Reading a nanobody interface on 7,8-dihydroneopterin aldolase

The starting design is a 118-residue nanobody that sits against a helix, and the neighboring strands and loops, of 7,8-dihydroneopterin aldolase from Verrucomicrobiaceae. All structures and outcomes described here are predicted by a model, and none is measured in an experiment.

Target sequence: MESLHQIEIRRLKVSCHIGVPEEERALPQQLRVTVKLTSATPFEAMGDEISRTLDYAALASAIQDLSSARPRRLIETLAADVADLVLESPVVKSVEVTVEKHILPDTECVAVHLRRGR

Starting nanobody: EVQLLESGGGEVQPGGSLRLSCAASGFTFSDYSMHWYRQAPGKQREWVSTITKFGRIYYAESVKGRFTISRDNAKNTLYLQMSSLRAEDTAVYYCARNKSGGSVEYVWGQGTLVTVKP

The two are predicted to dock like this:
């Protein structure tokens, strides 16, 4: 069985001006972003050195930054933007992005999922 | 105390140019993404442009190709170079940052008025 070396940032709080109606989009809303990435470098090959792995604190900060950087109509757009950002790192082989929006009364959230490989 | 102080507003002819500045103090400027917003009389505040702490730049469609955002982290200053100004660009211009990562709360400047004479 091949080893799968994954790093997950789970349900990160982000601020985003989001929504199709202009009135909704005018005020920022809190969303939750989950990133699950597969490392191109096996964990044991990283030599206990930060330069050989993803700086996941810096990535979390960058995701929050990207989320608030511009308004968007669709959470699908945010998911795609986050995937593009994560895939800029050469240690990332593939990424799964989930964006949760808590809009509907009879469910915990509406979520979109995106999986993208290098 | 976090402060954002806009300057450079004034009256300009259609097709003219103006450079806005936002002097920041009370925080580590280079750690934050910075935004420009504007508000025309009787309208909602609208997003204009963002420069992220990692150097990514975004523009509202209505200003692309005419406005240039930049920052000088050594001077703790955000800029907006405006060119090819139109009557619809008349507004109070605000600089802003998120209060913290993931926060829906923003810190705002006092604004600077730009008037494009018809």

Numbering runs sequentially along each chain and follows no antibody scheme. From CDR1 and CDR2, the binder's Ser33, Thr52 and Lys53 gather around Asp65 on the target helix. Binder Phe54 rests on target Ala62, Arg56 forms a salt bridge with target Glu88, and Trp47, Thr50 and Tyr58 cover the target stretch from Ala69 to Pro71. CDR3 reaches the target's Ser68, Ser15 and Pro28 to Gln30. This design serves as the current lead until a variant improves on it.

Problem: What does R56K/Y58F/S103H do to the starting design?

Solution: The modelled interaction gets much weaker. The variant has no reliable placement, so only the old contacts offer clues. Lysine may reach target Glu88 less well, phenylalanine removes a hydroxyl from the ring on target Ala69 and Arg70, and histidine adds bulk near target Ser15. Their effects cannot be separated.

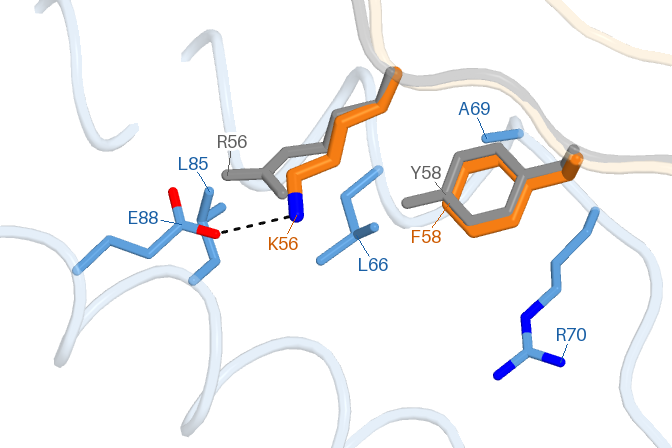
Y58F and R56K near target Ala69, Arg70 and Glu88, with old side chains gray, new ones orange and target residues blue. Throughout, dashed lines are the polar contacts of just the one model drawn; the text goes by what most predictions agree on, which may be fewer bonds.

Problem: How does N98R, in CDR3, fare?

Solution: The modelled interaction stays about the same, and the current lead is kept. Arginine preserves the hydrogen bond to target Ser68 and adds a salt bridge with Asp65. However, binder Thr52 and Phe54 lose their packing on the helix, which may cancel the gain.

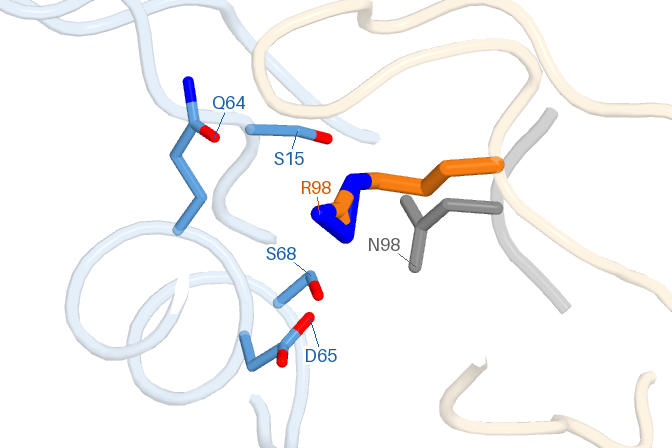
N98R beside target Gln64, Asp65 and Ser68.

Problem: What about an arginine farther along CDR3, S103R?

Solution: This makes the modelled interaction much weaker. Binder Ser103 hydrogen-bonds to target Ser15 through its backbone, and with arginine the model finds no convincing pose. A long, charged side chain may keep that backbone from settling against the strand.

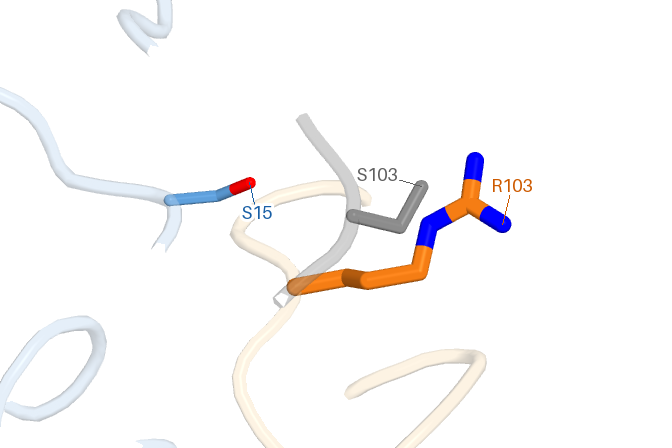
S103R beside target Ser15.

Problem: What follows from F54I/G101N/G102S?

Solution: The modelled interaction weakens. Where the CDR3 glycines only graze the target, Asn101 packs against target Gln64 and Ser102 against target Lys13. In CDR2, isoleucine loses the ring's contact with target Ala62. That loss, or reduced loop flexibility, may outweigh the new contacts.

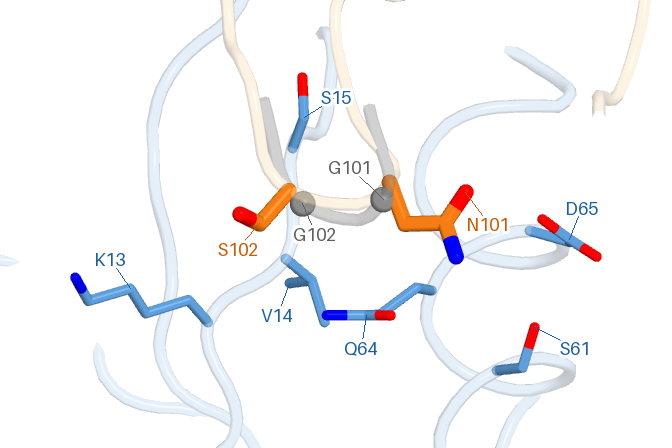
G101N and G102S near target Lys13, Ser15 and Gln64.

Problem: How does the interface respond to R56Y in CDR2?

Solution: A weaker modelled interaction results, with an uncertain pose. Tyrosine is uncharged and cannot replace the salt bridge to target Glu88, which is the likely cost.

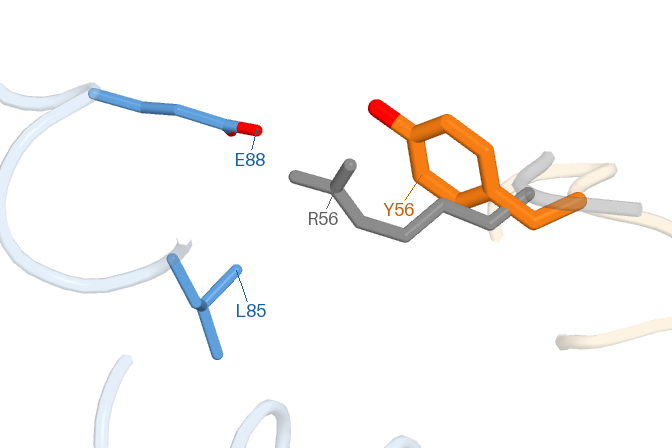
R56Y near target Leu85 and Glu88.

Problem: What happens with S33D/T50H/T52V/V104L, which touches every CDR?

Solution: The modelled interaction becomes far weaker, and no dependable pose emerges. Asp33 puts a negative charge where serine hydrogen-bonds to target Asp65, itself negative. His50 replaces a small residue bonded to the backbone of target Ala69. Both are plausible liabilities, though the substitutions at 52 and 104 may contribute.

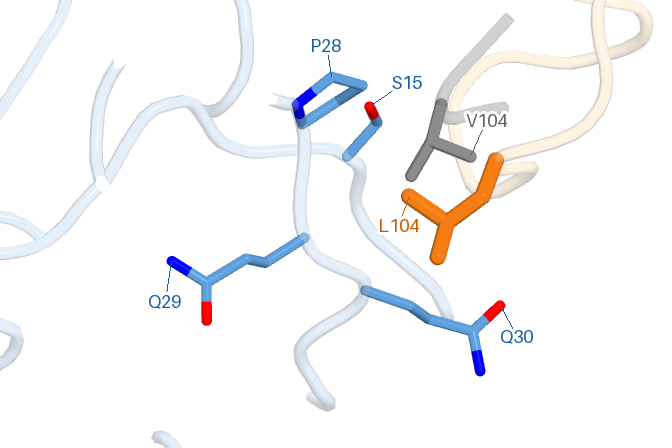
V104L near target Ser15, Pro28, Gln29 and Gln30.

Problem: Where does K53H/G101H/V104M take the design?

Solution: The modelled interaction gets stronger, and this variant becomes the current lead. His53 trades lysine's hydrogen bond to target Ser61 for one to Asp65 and packs against Ala62. Binder His101 also bonds to Asp65 while lying on target Ser61 and Gln64. Met104 keeps valine's contacts and extends to target Ser15.

Elsewhere, binder Phe54 gains target Leu66 and Leu85, while binder Thr52 and Tyr106 lose packing. Histidine's ability to both pack and donate a hydrogen bond may suit this helix, but the gain belongs to the substitutions together.

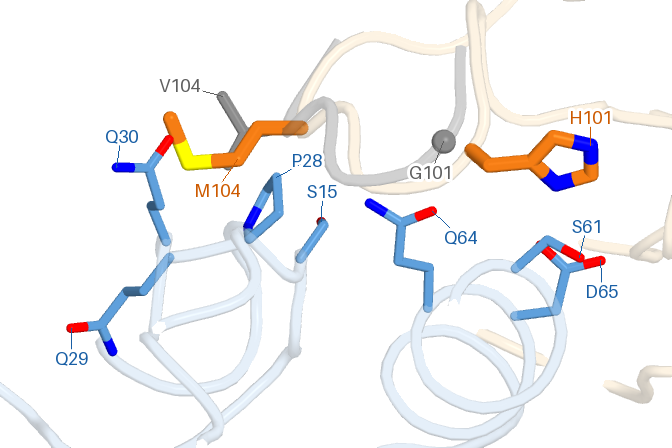
V104M and G101H with target Ser15, Pro28, Gln64 and Asp65.

Problem: What if M104V restores the original valine?

Solution: The modelled interaction gets much weaker, with no trustworthy pose. Methionine spans target Ser15 and Pro28 to Gln30. Since valine sits adequately in the starting design, the longer reach seems to matter in this particular background.

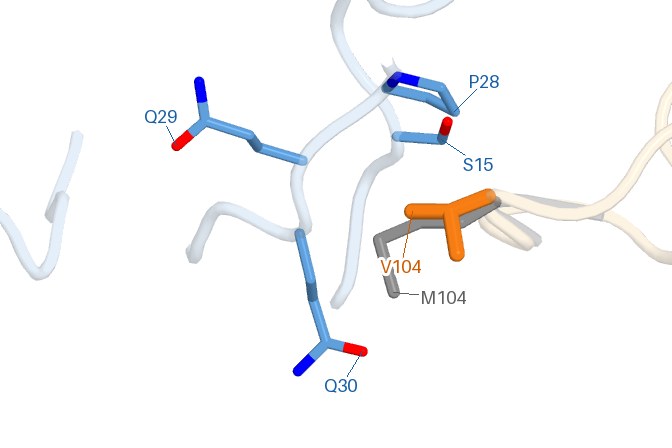
M104V against target Ser15, Pro28, Gln29 and Gln30.

Problem: And if H101G restores the glycine instead?

Solution: Again the modelled interaction is far weaker and the placement unreliable. Glycine has no side chain to bond with target Asp65 or lie on Ser61 and Gln64. In the current lead, His101 and Met104 may brace CDR3 jointly.

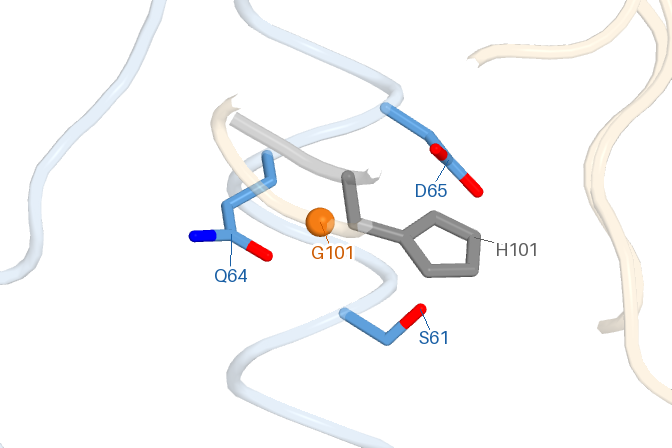
H101G near target Ser61, Gln64 and Asp65.

Problem: What comes of Y32N/H101N/M104Y?

Solution: The modelled interaction weakens sharply, and the model cannot settle on a pose. Binder Tyr32 only brushes target Asp65, whereas His101 and Met104 are well engaged. Suspicion therefore falls on the smaller asparagine and the stiffer tyrosine in CDR3, though neither is tested alone.

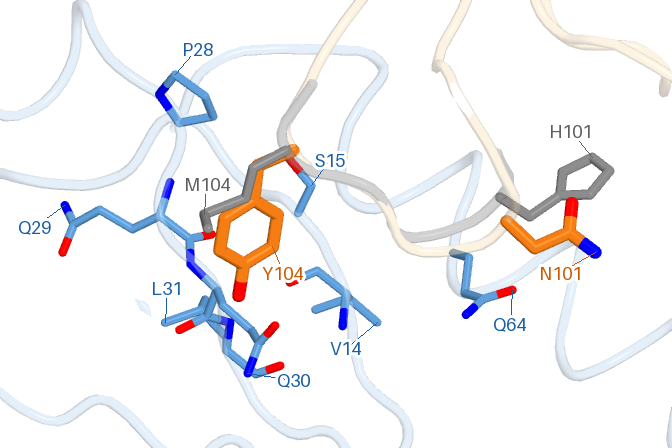
M104Y and H101N laid onto the earlier design's pose, near target Ser15, Pro28, Gln30 and Gln64.

Problem: What does F54L, one hydrophobic residue for another, do?

Solution: It leaves the modelled interaction much weaker, without a clear pose. In the current lead, Phe54 lies across target Ala62, Leu66 and Leu85. Leucine probably lacks the reach and flat surface to cover that patch.

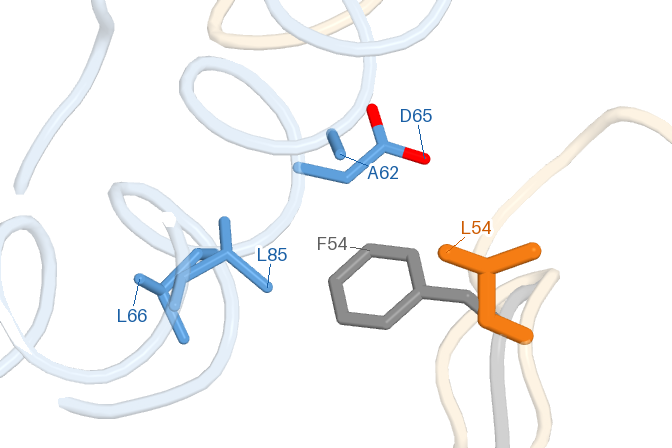
F54L overlaid on the earlier design's pose, with target Ala62, Leu66 and Leu85.

Problem: How does Y32Q/H35T/R56Q/Y106F compare with the current lead?

Solution: Its modelled interaction is far weaker, and its placement is unresolved. The CDR1 positions hardly touch the target. Gln56, however, lacks the charge that pairs with target Glu88, and Phe106 removes the hydroxyl from a tyrosine that hydrogen-bonds to target His17. Losing these polar links is a reasonable explanation.

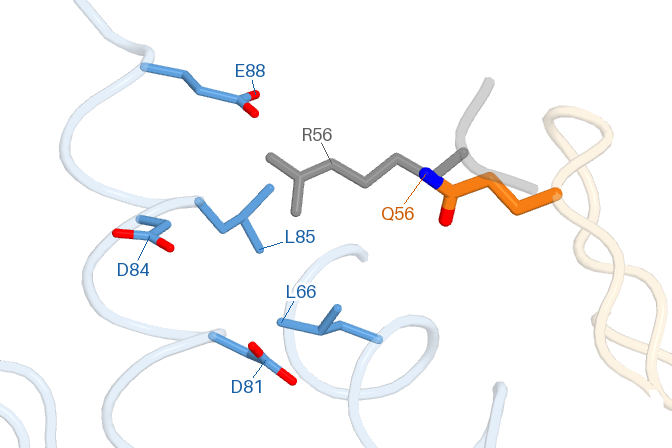
R56Q near target Asp84, Leu85 and Glu88.

Problem: What is the effect of S33Q/H35L/H101G/M104V?

Solution: The modelled interaction strengthens, making this the current lead. Serine at 33 contacts only target Asp65. The longer glutamine hydrogen-bonds to that residue's side chain and backbone and to target Ser68, and packs against Ala69. Binder Leu35 makes no lasting contact.

Binder Thr52 and the His53 backbone gain bonds to Asp65. Meanwhile Gly101 only skims the surface, Val104 keeps just target Pro28, Ser103 loses its bond to target Ser15, and Phe54 leaves the target leucines. Each CDR3 reversion is costly alone, so either the CDR1 substitutions compensate or the reversions are better tolerated as a pair.

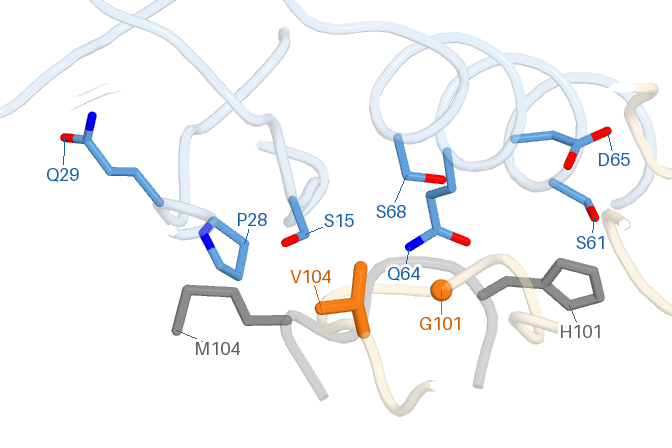
M104V and H101G with target Ser15, Pro28, Gln64 and Asp65.

Problem: What does Y32N, in CDR1, do on its own?

Solution: It gives a stronger modelled interaction and is carried into the current lead. Neither tyrosine nor asparagine holds a contact with the target here, so the contacts do not explain the gain.

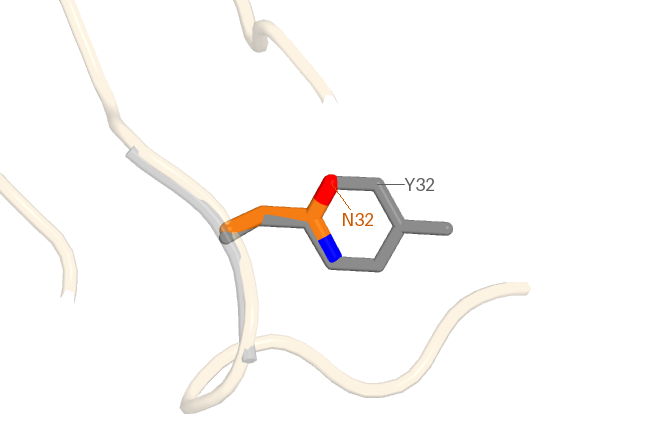
Y32N, with no target residue close enough to be drawn.

Problem: How does F54Y/S100T/Y106H turn out?

Solution: The modelled interaction gets much weaker. In the current lead, Ser100 and the Phe54 backbone hydrogen-bond to target Asp65, and Tyr106 to target His17. These bonds all disappear, although Tyr54 still lies on the helix and His106 rests against His17. New packing on target Leu66 and Ser15 apparently cannot make up for them.

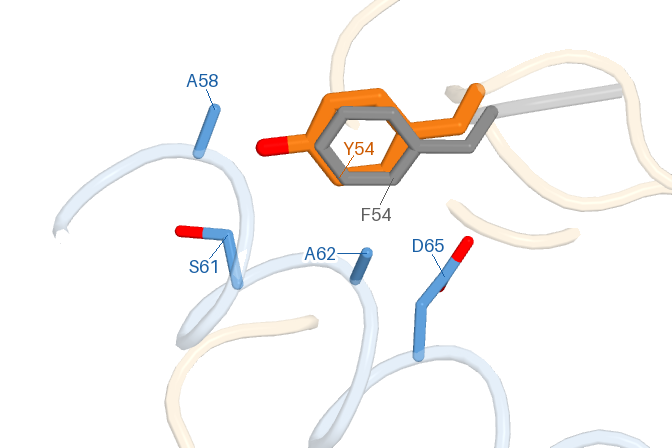
F54Y beside target Ala58, Ser61, Ala62 and Asp65.

Problem: What happens when S103L puts a hydrophobic side chain in CDR3?

Solution: A much weaker modelled interaction follows. Serine grazes target Ser15, and leucine merely grazes Gln30. Binder Phe54 and Ser100 also lose their hydrogen bonds to target Asp65, suggesting that bulk here shifts the nanobody's fit on the helix.

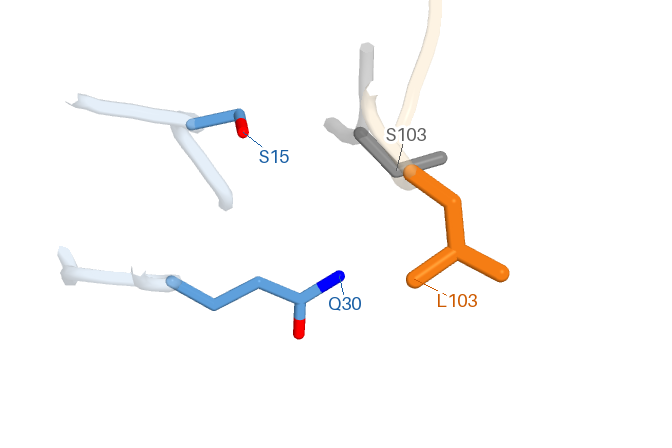
S103L near target Ser15 and Gln30.

Problem: What does R56M/S100I/G102R bring?

Solution: The modelled interaction is weaker. Met56 exchanges the salt bridge with target Glu88 for packing on Asp65 and Leu66. Binder Ile100 touches target Gln64 and Asp65 but loses serine's hydrogen bond, and Arg102 lies against target Lys13, a like charge. Each could count against the variant.

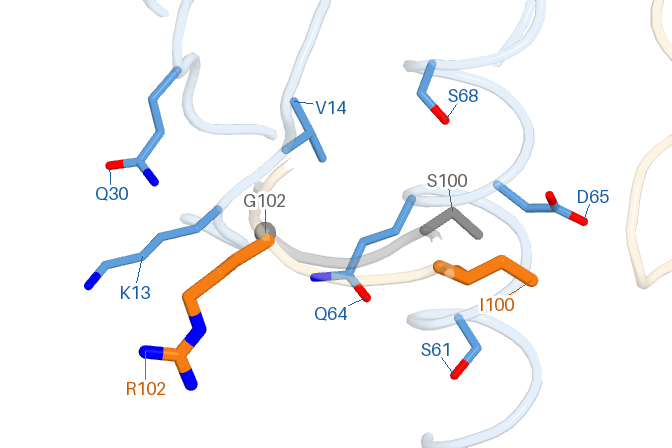
G102R and S100I near target Lys13, Gln64 and Asp65.

Problem: How does the design take T50W/Y58W/Y106S?

Solution: The modelled interaction weakens greatly, leaving no credible pose. Binder Thr50 and Tyr58 fit against target Ala69, where tryptophans may be too large. Serine at 106 is probably too short to reach target His17.

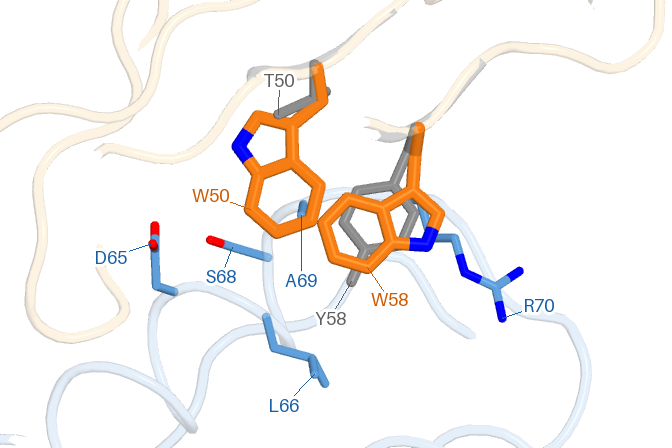
Y58W and T50W placed on the earlier design's pose, near target Leu66, Ala69 and Arg70.

Problem: What results from D31S/F54L/N98G/G101S?

Solution: The modelled interaction is much weaker. Leu54 retains only target Ala62, Gly98 loses the hydrogen bond to target Ser68, and neither new serine engages the target. Binder His53 and Ser100 also lose bonds to Asp65, and Gln33 comes off target Ala69, which suggests a general loosening along the helix.

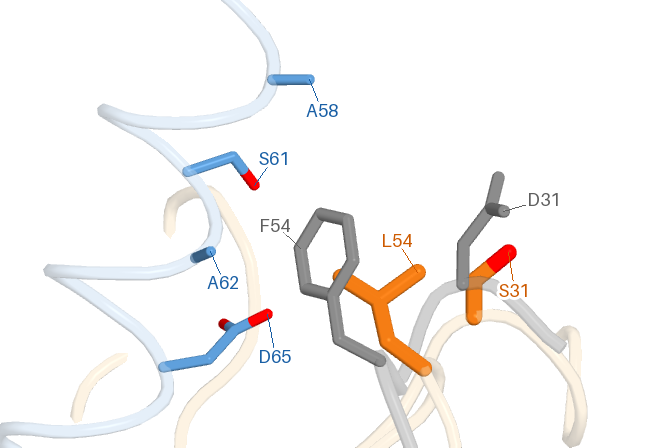
F54L and D31S with target Ser61, Ala62 and Asp65.

The best design overall is the one produced by the single Y32N substitution. It differs from the start by Y32N/S33Q/H35L/K53H. Its modelled interaction is much stronger than the starting design's, though the predicted interface is only moderately confident.

Final nanobody: EVQLLESGGGEVQPGGSLRLSCAASGFTFSDNQMLWYRQAPGKQREWVSTITHFGRIYYAESVKGRFTISRDNAKNTLYLQMSSLRAEDTAVYYCARNKSGGSVEYVWGQGTLVTVKP

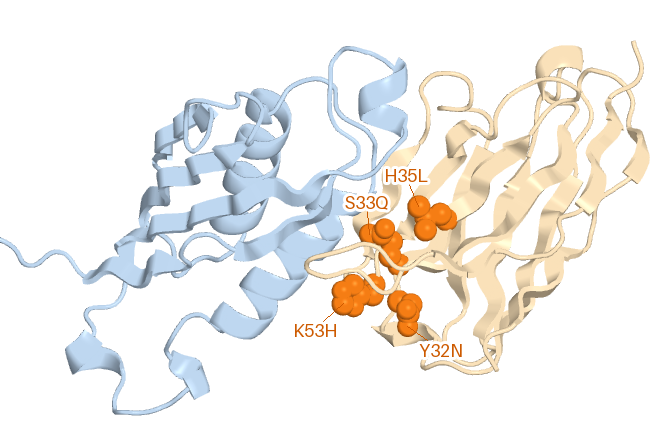
The whole final complex, with the target pale blue, the binder pale orange and side chains that differ from the start as orange spheres.

The predictions favor a binder that surrounds target Asp65 with hydrogen-bond donors: glutamine at 33, small hydroxyl side chains at 52 and 100, and the backbone at His53 and Phe54. Binder Gln33 and Asn98 engage target Ser68, while Trp47, Thr50 and Tyr58 cover target Ala69 to Pro71. Around this center, they favor phenylalanine at 54 against the helix, arginine at 56 for target Glu88, and tyrosine at 106 for target His17.

They disfavor bulk at binder position 103, an aliphatic residue at 54 and loss of the charge at 56. With less certainty, since the evidence comes from combined substitutions, they also argue against an acid at 33, large rings at 50 and a positive charge beside target Lys13. Positions 101 and 104 depend on their background and are best judged together. Added packing is not predicted to pay when it costs the hydrogen-bond network around Asp65.